Scientist: Which surface of the target does this nanobody cover?

Colleague: Mostly a set of strands, with a few loop residues, mixing charged side chains with hydrophobic spots. The target is a prepilin-type N-terminal cleavage/methylation domain-containing protein from Allochromatium. All structures and outcomes here are model predictions, untested by experiment.

Scientist: The target sequence is MRRTTFDQGRRRDQRGFSLNEALISLTVLTSGLLTLAQFQGDLHENRRQTKAQTTAINLVLDKVEELRDLAAGGETLQDGEDIAAERPGDSTRFARSWTIRPGAQSGVDEVRVVARWEGAGGELRTTGLRTLIAP

The starting nanobody is EVQLVESGGGVVQPGGSLRLSCVASRIGYSPPVMAWYRQTPGNQRDWLATIFLTGFRFYADSVKGRFTVSRDNAKNTVYLQMNSLRPEDTALYYCRDEDRDYWGQGTLVTVSS

The two are predicted to dock like this:
């Protein structure tokens, strides 16, 4: 029983791959590569934004501890603002501000600290924290 | 509590300019972070610009290059200079103390022929 089939001398003619099939395959490959490139760009941007978010949270926590130290030293807490970065010379600048309100109990302050910075797309980003501080 | 009073709104032709002012009335308090917003009927307030006591500034992309925020801390006043106005800039404009969440009453800007 012979196994030579049917593809009766056309095997080498390569009709299994028409011009239309080649164009469709190239289009699919190109589209897939473009999608992967866009996805990788999104991942890199997410990591930069996450790093900036983490830096901002740390700057907020640093200011909270500074305010706790001032209160423990007997100082009256006051509203304020500054420009901060995690390390000197960082290209991303973070603007911090904080507000002091009397807490429910005498001698306790409610403190809100917020950090703001410009995101990669030029948008204003913010993160913050409220806490109570007692001397 | 601080009271914020906006002024300077009015009617202007497309391509024109207006300067809005926002005066904070609390003696001994200069809000560290002030911002401008605008609102059309039935919509949420849109953020436009933010300015810090130190002069550090942020702008929404929709107004970059046309609007400039500034402040005069001696007068406890924040300004919004609006240039190249378009009919879609027609809105009620508010200033806000961002950290204490105080809002002014708003000043109306109408841009039409």
């Amino acid at each position: 029983m012979r196994r030579t089939t049917f593809d009766q001398g056309r095997r080498r003619d390569q009709r299994g791959f028409s011009l239309n099939e080649a164009l469709i395959s190239l289009t699919v490959l190109t589209s897939g590569l473009l999608t992967l490139a866009q996805f990788q760009g999104d991942l890199h941007e997410n990591r930069r934004q996450t790093k900036a978010q983490t830096t901002a949270i740390n700057l907020v926590l640093d200011k909270v501890e500074e305010l706790r130290d001032l209160a423990a030293g007997g100082e009256t807490l006051q509203d304020g603002e500054d420009i901060a970065a995690e390390r000197p010379g960082d290209s991303t600048r973070f603007a911090r501000s904080w507000t002091i309100r009397p807490g429910a109990q005498s001698g306790v302050d409610e403190v809100r600290v917020v950090a703001r910075w410009e995101g990669a797309g030029g948008e204003l980003r913010t993160t913050g924290l409220r806490t109570l501080i007692a001397p | 509590e601080v009271q914020l009073v906006e002024s300077g709104g009015g009617v202007v032709q497309p391509g024109g300019s207006l300067r809005l002012s926002c005066v904070a009335s609390r003696i001994g308090y200069s809000p560290p972070v002030m911002a401008w917003y605008r609102q059309t009927p039935g919509n949420q307030r849109d953020w436009l610009a933010t300015i810090f006591l130190t002069g550090f500034r942020f702008y929404a992309d929709s107004v970059k290059g046309r609007f400039t925020v500034s402040r005069d801390n001696a007068k406890n006043t924040v300004y919004l200079q609006m240039n190249s106005l378009r009919p879609e800039d027609t809105a009620l404009y508010y200033c806000r103390d961002e950290d204490r969440d105080y809002w002014g009453q708003g000043t109306l800007v109408t841009v039409s022929s």

Numbering runs sequentially along each chain, without an antibody scheme. Each variant is compared with its parent, the best design so far. Is Phe52Tyr + Arg100Tyr likely to gain or lose affinity?

Colleague: The binder's Phe52, in CDR2, rests against target Glu81, Ala95 and Arg116. Its Arg100, in CDR3, forms a salt bridge with target Asp79, touches Thr99 and hydrogen-bonds to the Ile100 backbone. The variant is likely to lose affinity. No reliable pose emerges, though giving up the salt bridge is a plausible cost.

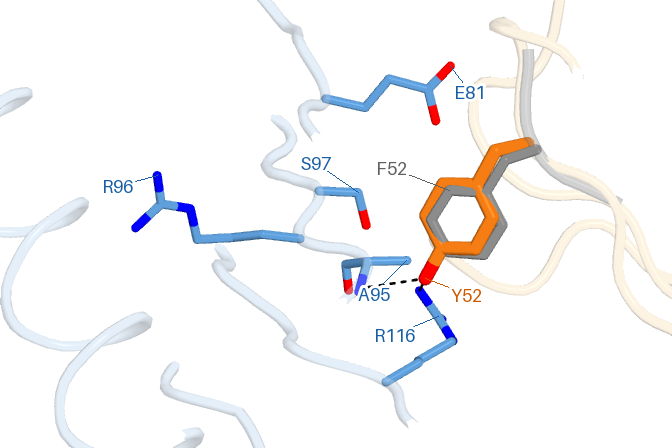
Phe52Tyr beside target Glu81, Ala95 and Arg116, with the old side chain gray, the new one orange and target residues blue. Here and below, any dashes link polar atoms that lie close in one sampled model; only those that persist from model to model count as bonds in the text.

Scientist: What happens to binding with Leu53Lys + Phe58Ile?

Colleague: Both sit in CDR2. Leu53 touches target Glu81 and hydrogen-bonds to it through the backbone, while Phe58 covers target Arg116, Trp117, Glu118 and Leu124. Predicted binding deteriorates. The binder's placement is uncertain, but short, branched isoleucine may cover that patch poorly.

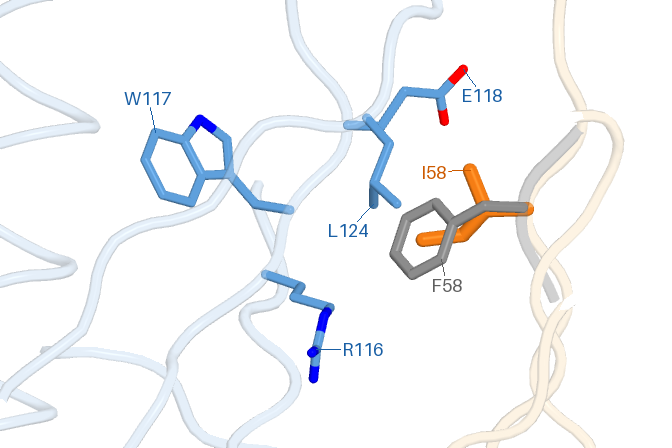
Phe58Ile on the parent's pose, near target Arg116, Trp117, Glu118 and Leu124.

Scientist: What's the likely effect of Leu53Arg + Phe58Met?

Colleague: These replace the same leucine by target Glu81 and the same ring over Trp117 and Leu124. Likely no real change in binding, so the parent stays. Arg53 makes a salt bridge with Glu81, and Met58 keeps the ring's partners except Arg116. Binder Thr54 loses its backbone hydrogen bond to Glu81, so gains and losses may cancel.

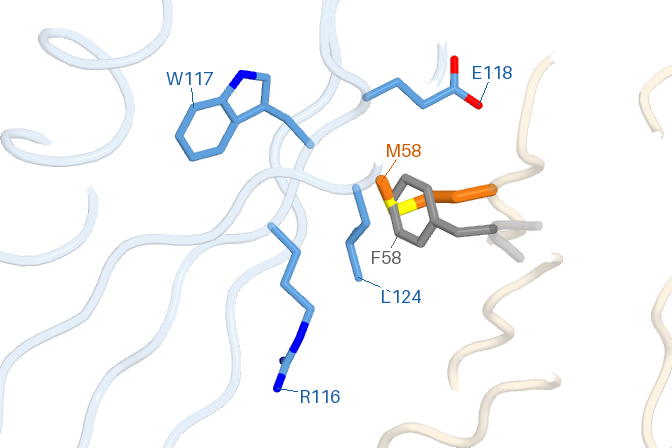
Phe58Met with target Arg116, Trp117, Glu118 and Leu124.

Scientist: Is Tyr29Trp + Phe56Asp predicted to improve on the parent?

Colleague: Tyr29, in CDR1, only grazes target Asp79, whereas Phe56, in CDR2, lies against target Ile83, Arg93 and Ala95. No, it is a predicted step backward, with no dependable pose. A small, charged aspartate probably suits the hydrophobic Ile83 and Ala95 poorly.

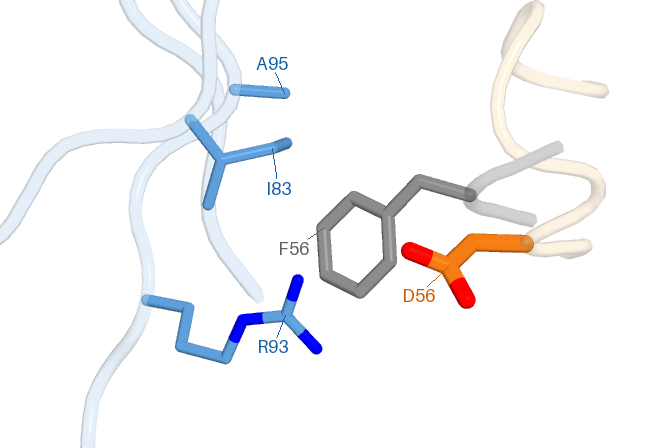
Phe56Asp with target Ile83, Arg93 and Ala95.

Scientist: Is the binder improved by Phe52Tyr + Glu98Trp?

Colleague: Phe52 sits among target Glu81, Ala95 and Arg116, and Glu98, in CDR3, brushes target Arg112 and Arg116. It appears not; modelled binding worsens, and the complex is poorly defined. Bulky tryptophan removes a negative charge near two arginines, which could hurt, but either mutation might be responsible.

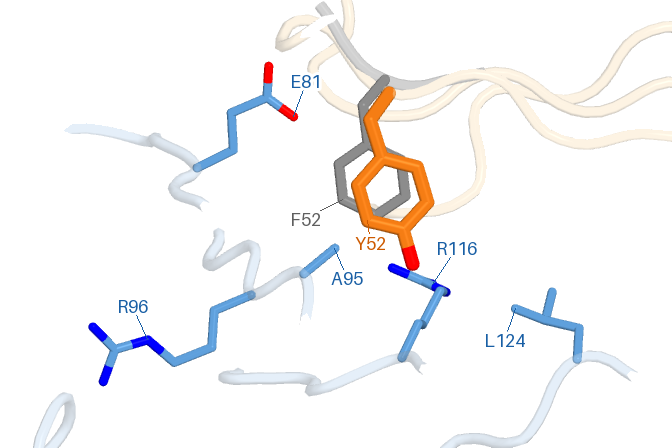
Phe52Tyr on the parent's pose, near target Glu81, Ala95 and Arg116.

Scientist: How does binding shift, if at all, with Tyr29Phe + Phe58Asn?

Colleague: Tyr29 hardly reaches target Asp79, while Phe58 spans the patch around target Trp117 and Leu124. Predicted binding shifts downward. There is no trustworthy pose, but small, polar asparagine seems a poor substitute for a hydrophobic ring.

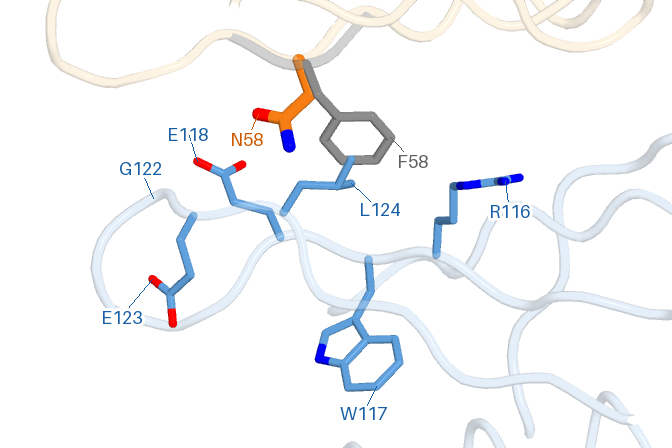
Phe58Asn on the parent's pose, near target Arg116, Trp117, Glu118 and Leu124.

Scientist: Should Glu98Arg + Arg100Leu gain or lose affinity?

Colleague: Binder Glu98 lies near target Arg112 and Arg116, and binder Arg100 pairs with target Asp79. The variant is likely to lose affinity, and finds no convincing placement. Both changes look electrostatically unfavorable, since one puts positive charge near arginines and the other removes a salt bridge.

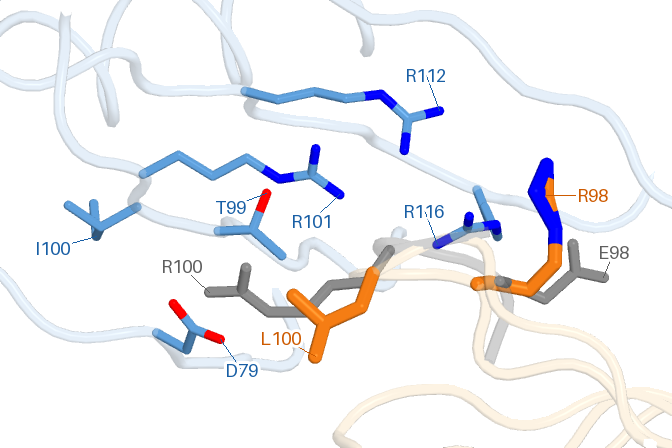
Glu98Arg + Arg100Leu on the parent's pose, near target Asp79, Thr99, Arg112 and Arg116.

Scientist: What happens when the binder carries Phe52Pro + Arg100Ile?

Colleague: Phe52 contacts target Glu81, Ala95 and Arg116, and Arg100 reaches target Asp79, Thr99 and Ile100. Binding is expected to deteriorate. The pose is unresolved, but proline lacks the aromatic surface and may distort CDR2, while isoleucine cannot pair with Asp79.

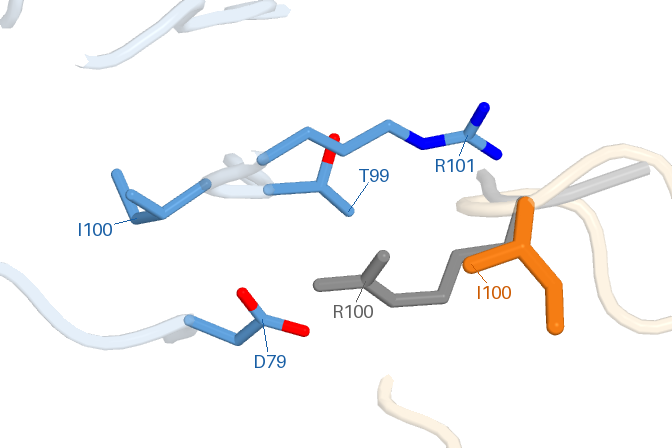
Arg100Ile on the parent's pose, near target Asp79, Thr99 and Ile100.

Scientist: What's the likely effect of Phe52Tyr + Thr54Ser?

Colleague: Phe52 leans on target Glu81, Ala95 and Arg116, and nearby Thr54 has a backbone hydrogen bond to Glu81. Likely a large gain in binding, making this the new parent. Tyr52 keeps the ring's contacts and hydrogen-bonds to Arg116 and the Ala95 backbone. Ser54 adds a hydrogen bond to Glu81, and binder Val33 now meets Arg116, although Leu53 loses its backbone bond. The added polar bonds probably help, but neither mutation gets sole credit. Tyr52's earlier setbacks may reflect its partner mutations.

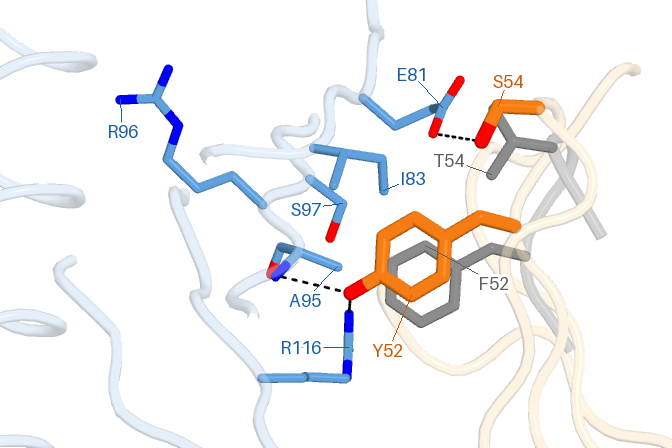
Phe52Tyr + Thr54Ser with target Glu81, Ala95 and Arg116.

Scientist: Is Val33Glu + Tyr52Gln a predicted improvement on that parent?

Colleague: Val33, in CDR1, touches target Arg116, and Tyr52 bonds to both Arg116 and Ala95. No, it is a large predicted step backward, without a credible pose. Glutamate might attract Arg116, but glutamine probably cannot reproduce tyrosine's combination of flat surface and well-placed hydroxyl.

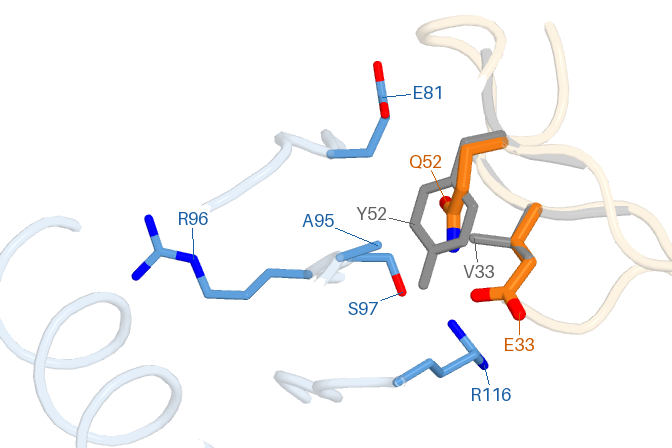
Val33Glu + Tyr52Gln on the parent's pose, near target Glu81, Ala95 and Arg116.

Scientist: Does Tyr29Ser + Arg100Tyr improve the binder?

Colleague: Tyr29 has no stable target contact in this parent, while Arg100 still pairs with target Asp79 and bonds to the Ile100 backbone. It appears not; modelled binding worsens greatly. Tyr100 hydrogen-bonds to Asp79 and touches target Thr99 and Arg101, but a neutral bond may be a poor trade for the salt bridge. Ser29 makes no lasting contact, and binder Pro32 and Val33 lose contacts, so CDR1 may also suffer.

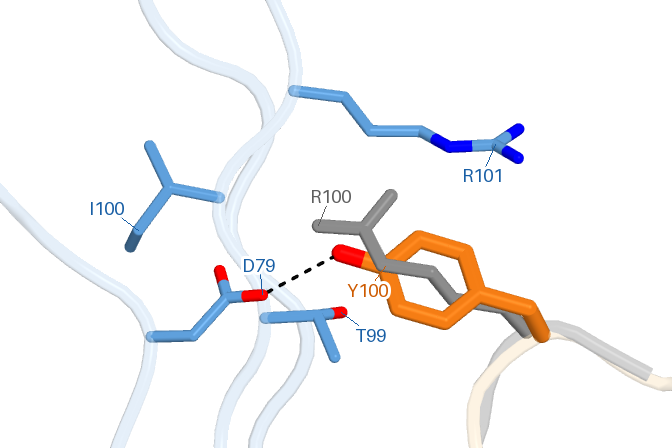
Arg100Tyr with target Asp79, Thr99, Ile100 and Arg101.

Scientist: Which way does binding shift with Pro32Ile + Tyr59Asp?

Colleague: Pro32, in CDR1, sits against target Gly80 and Glu81, and Tyr59, in CDR2, skims target Gly122. Predicted binding shifts upward, and both mutations carry forward. Ile32 contacts Asp79 and Glu81, while Asp59 only brushes Glu118 and Gly122. Binder Leu53 regains its backbone bond to Glu81, and framework Trp47 reaches target Glu123, though Arg100 loses its bond to target Ile100. Isoleucine may fit this edge better, but its contribution isn't isolated.

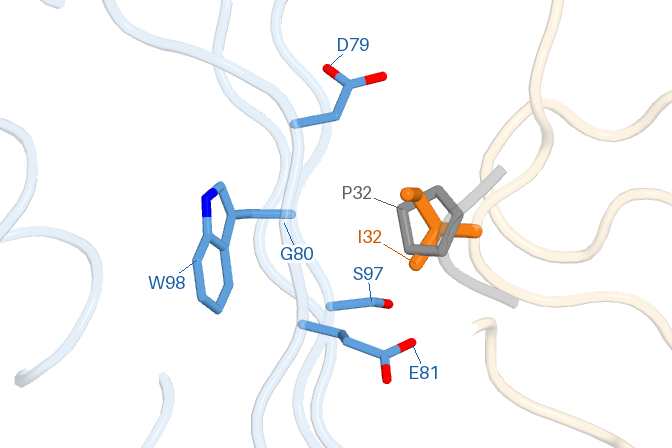
Pro32Ile with target Asp79, Gly80 and Glu81.

Scientist: Is Asp59Tyr + Arg100Tyr likely to gain or lose affinity?

Colleague: Asp59 lies lightly against target Glu118 and Gly122, and Arg100 contacts target Asp79 and Thr99. It is likely to lose affinity. The restored Tyr59 scarcely meets Gly122, and Tyr100 again trades the salt bridge for a hydrogen bond. Binder Asp99 gains a salt bridge to target Arg112, apparently without compensating. Every replacement of Arg100 so far accompanies a predicted loss, suggesting its charge matters.

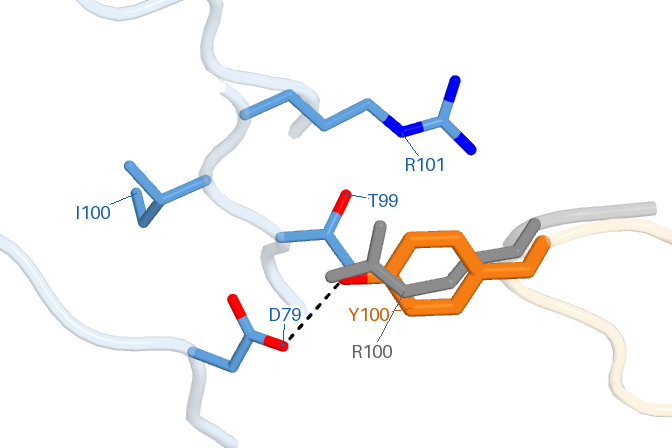
Arg100Tyr with target Asp79, Thr99 and Arg101.

Scientist: What happens to binding with Tyr52Lys + Leu53Asn?

Colleague: Tyr52 touches target Glu81 and bonds to Ala95 and Arg116, while Leu53 makes its backbone bond to Glu81. Predicted binding deteriorates sharply. The binder adopts a different pose, with Lys52 forming a salt bridge to target Glu118 and Asn53 holding no consistent contact. Lysine probably fits badly in the ring's place beside positive Arg116.

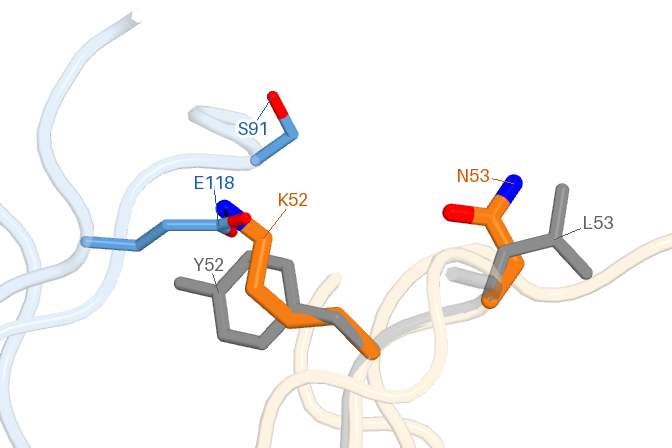
Tyr52Lys + Leu53Asn, with the parent overlaid on the variant, near target Ser91 and Glu118.

Scientist: What's the likely effect of Leu53Arg + Glu98Asp?

Colleague: Leu53 has just that backbone bond to target Glu81, and Glu98 grazes target Arg112, Arg116 and Leu124. Likely a gain in binding, so both are kept. Arg53 retains the backbone bond, this time without a salt bridge. Asp98 stays loosely near both arginines, and binder Ile32 picks up target Gly80. These small contact changes don't explain the gain.

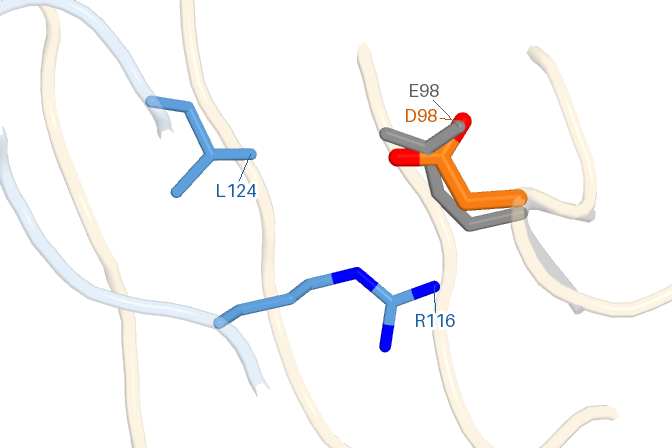
Glu98Asp with target Arg116 and Leu124.

Scientist: Which design comes out best overall?

Colleague: This last one, carrying Pro32Ile + Phe52Tyr + Leu53Arg + Thr54Ser + Tyr59Asp + Glu98Asp. It is predicted to bind far better than the start, with a confidently modelled interface.

Its sequence is EVQLVESGGGVVQPGGSLRLSCVASRIGYSPIVMAWYRQTPGNQRDWLATIYRSGFRFDADSVKGRFTVSRDNAKNTVYLQMNSLRPEDTALYYCRDDDRDYWGQGTLVTVSS

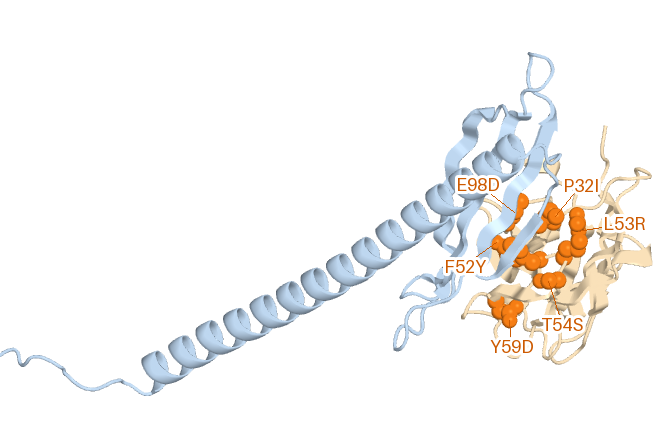
The final complex, with the target pale blue, the binder pale orange and side chains differing from the start as orange spheres.

Scientist: So what does this target want from a binder?

Colleague: The predictions favor a CDR2 that combines rings with hydrogen bonds. Tyr52 engages target Ala95 and Arg116, while Ser54 and the backbone at 53 hold Glu81. Phe56 covers target Ile83 and Ala95, and Phe58 covers Trp117 and Leu124, where methionine also seems tolerable. Binder Ile32, Val33 and Trp47 add further packing.

They also favor matched charges, with binder Asp99 against target Arg116, binder Arg100 against target Asp79, and framework Lys64 against target Glu118, though positions 99 and 64 are never varied. The best design also has arginine at 53 and aspartates at 59 and 98, whose roles are unclear.

Because the mutations come in pairs, blame on any one is an inference. Still, the predictions argue against losing the ring at 52, putting small polar residues at 56 or 58, placing bulky or positive side chains at 98, and removing the positive charge at 100.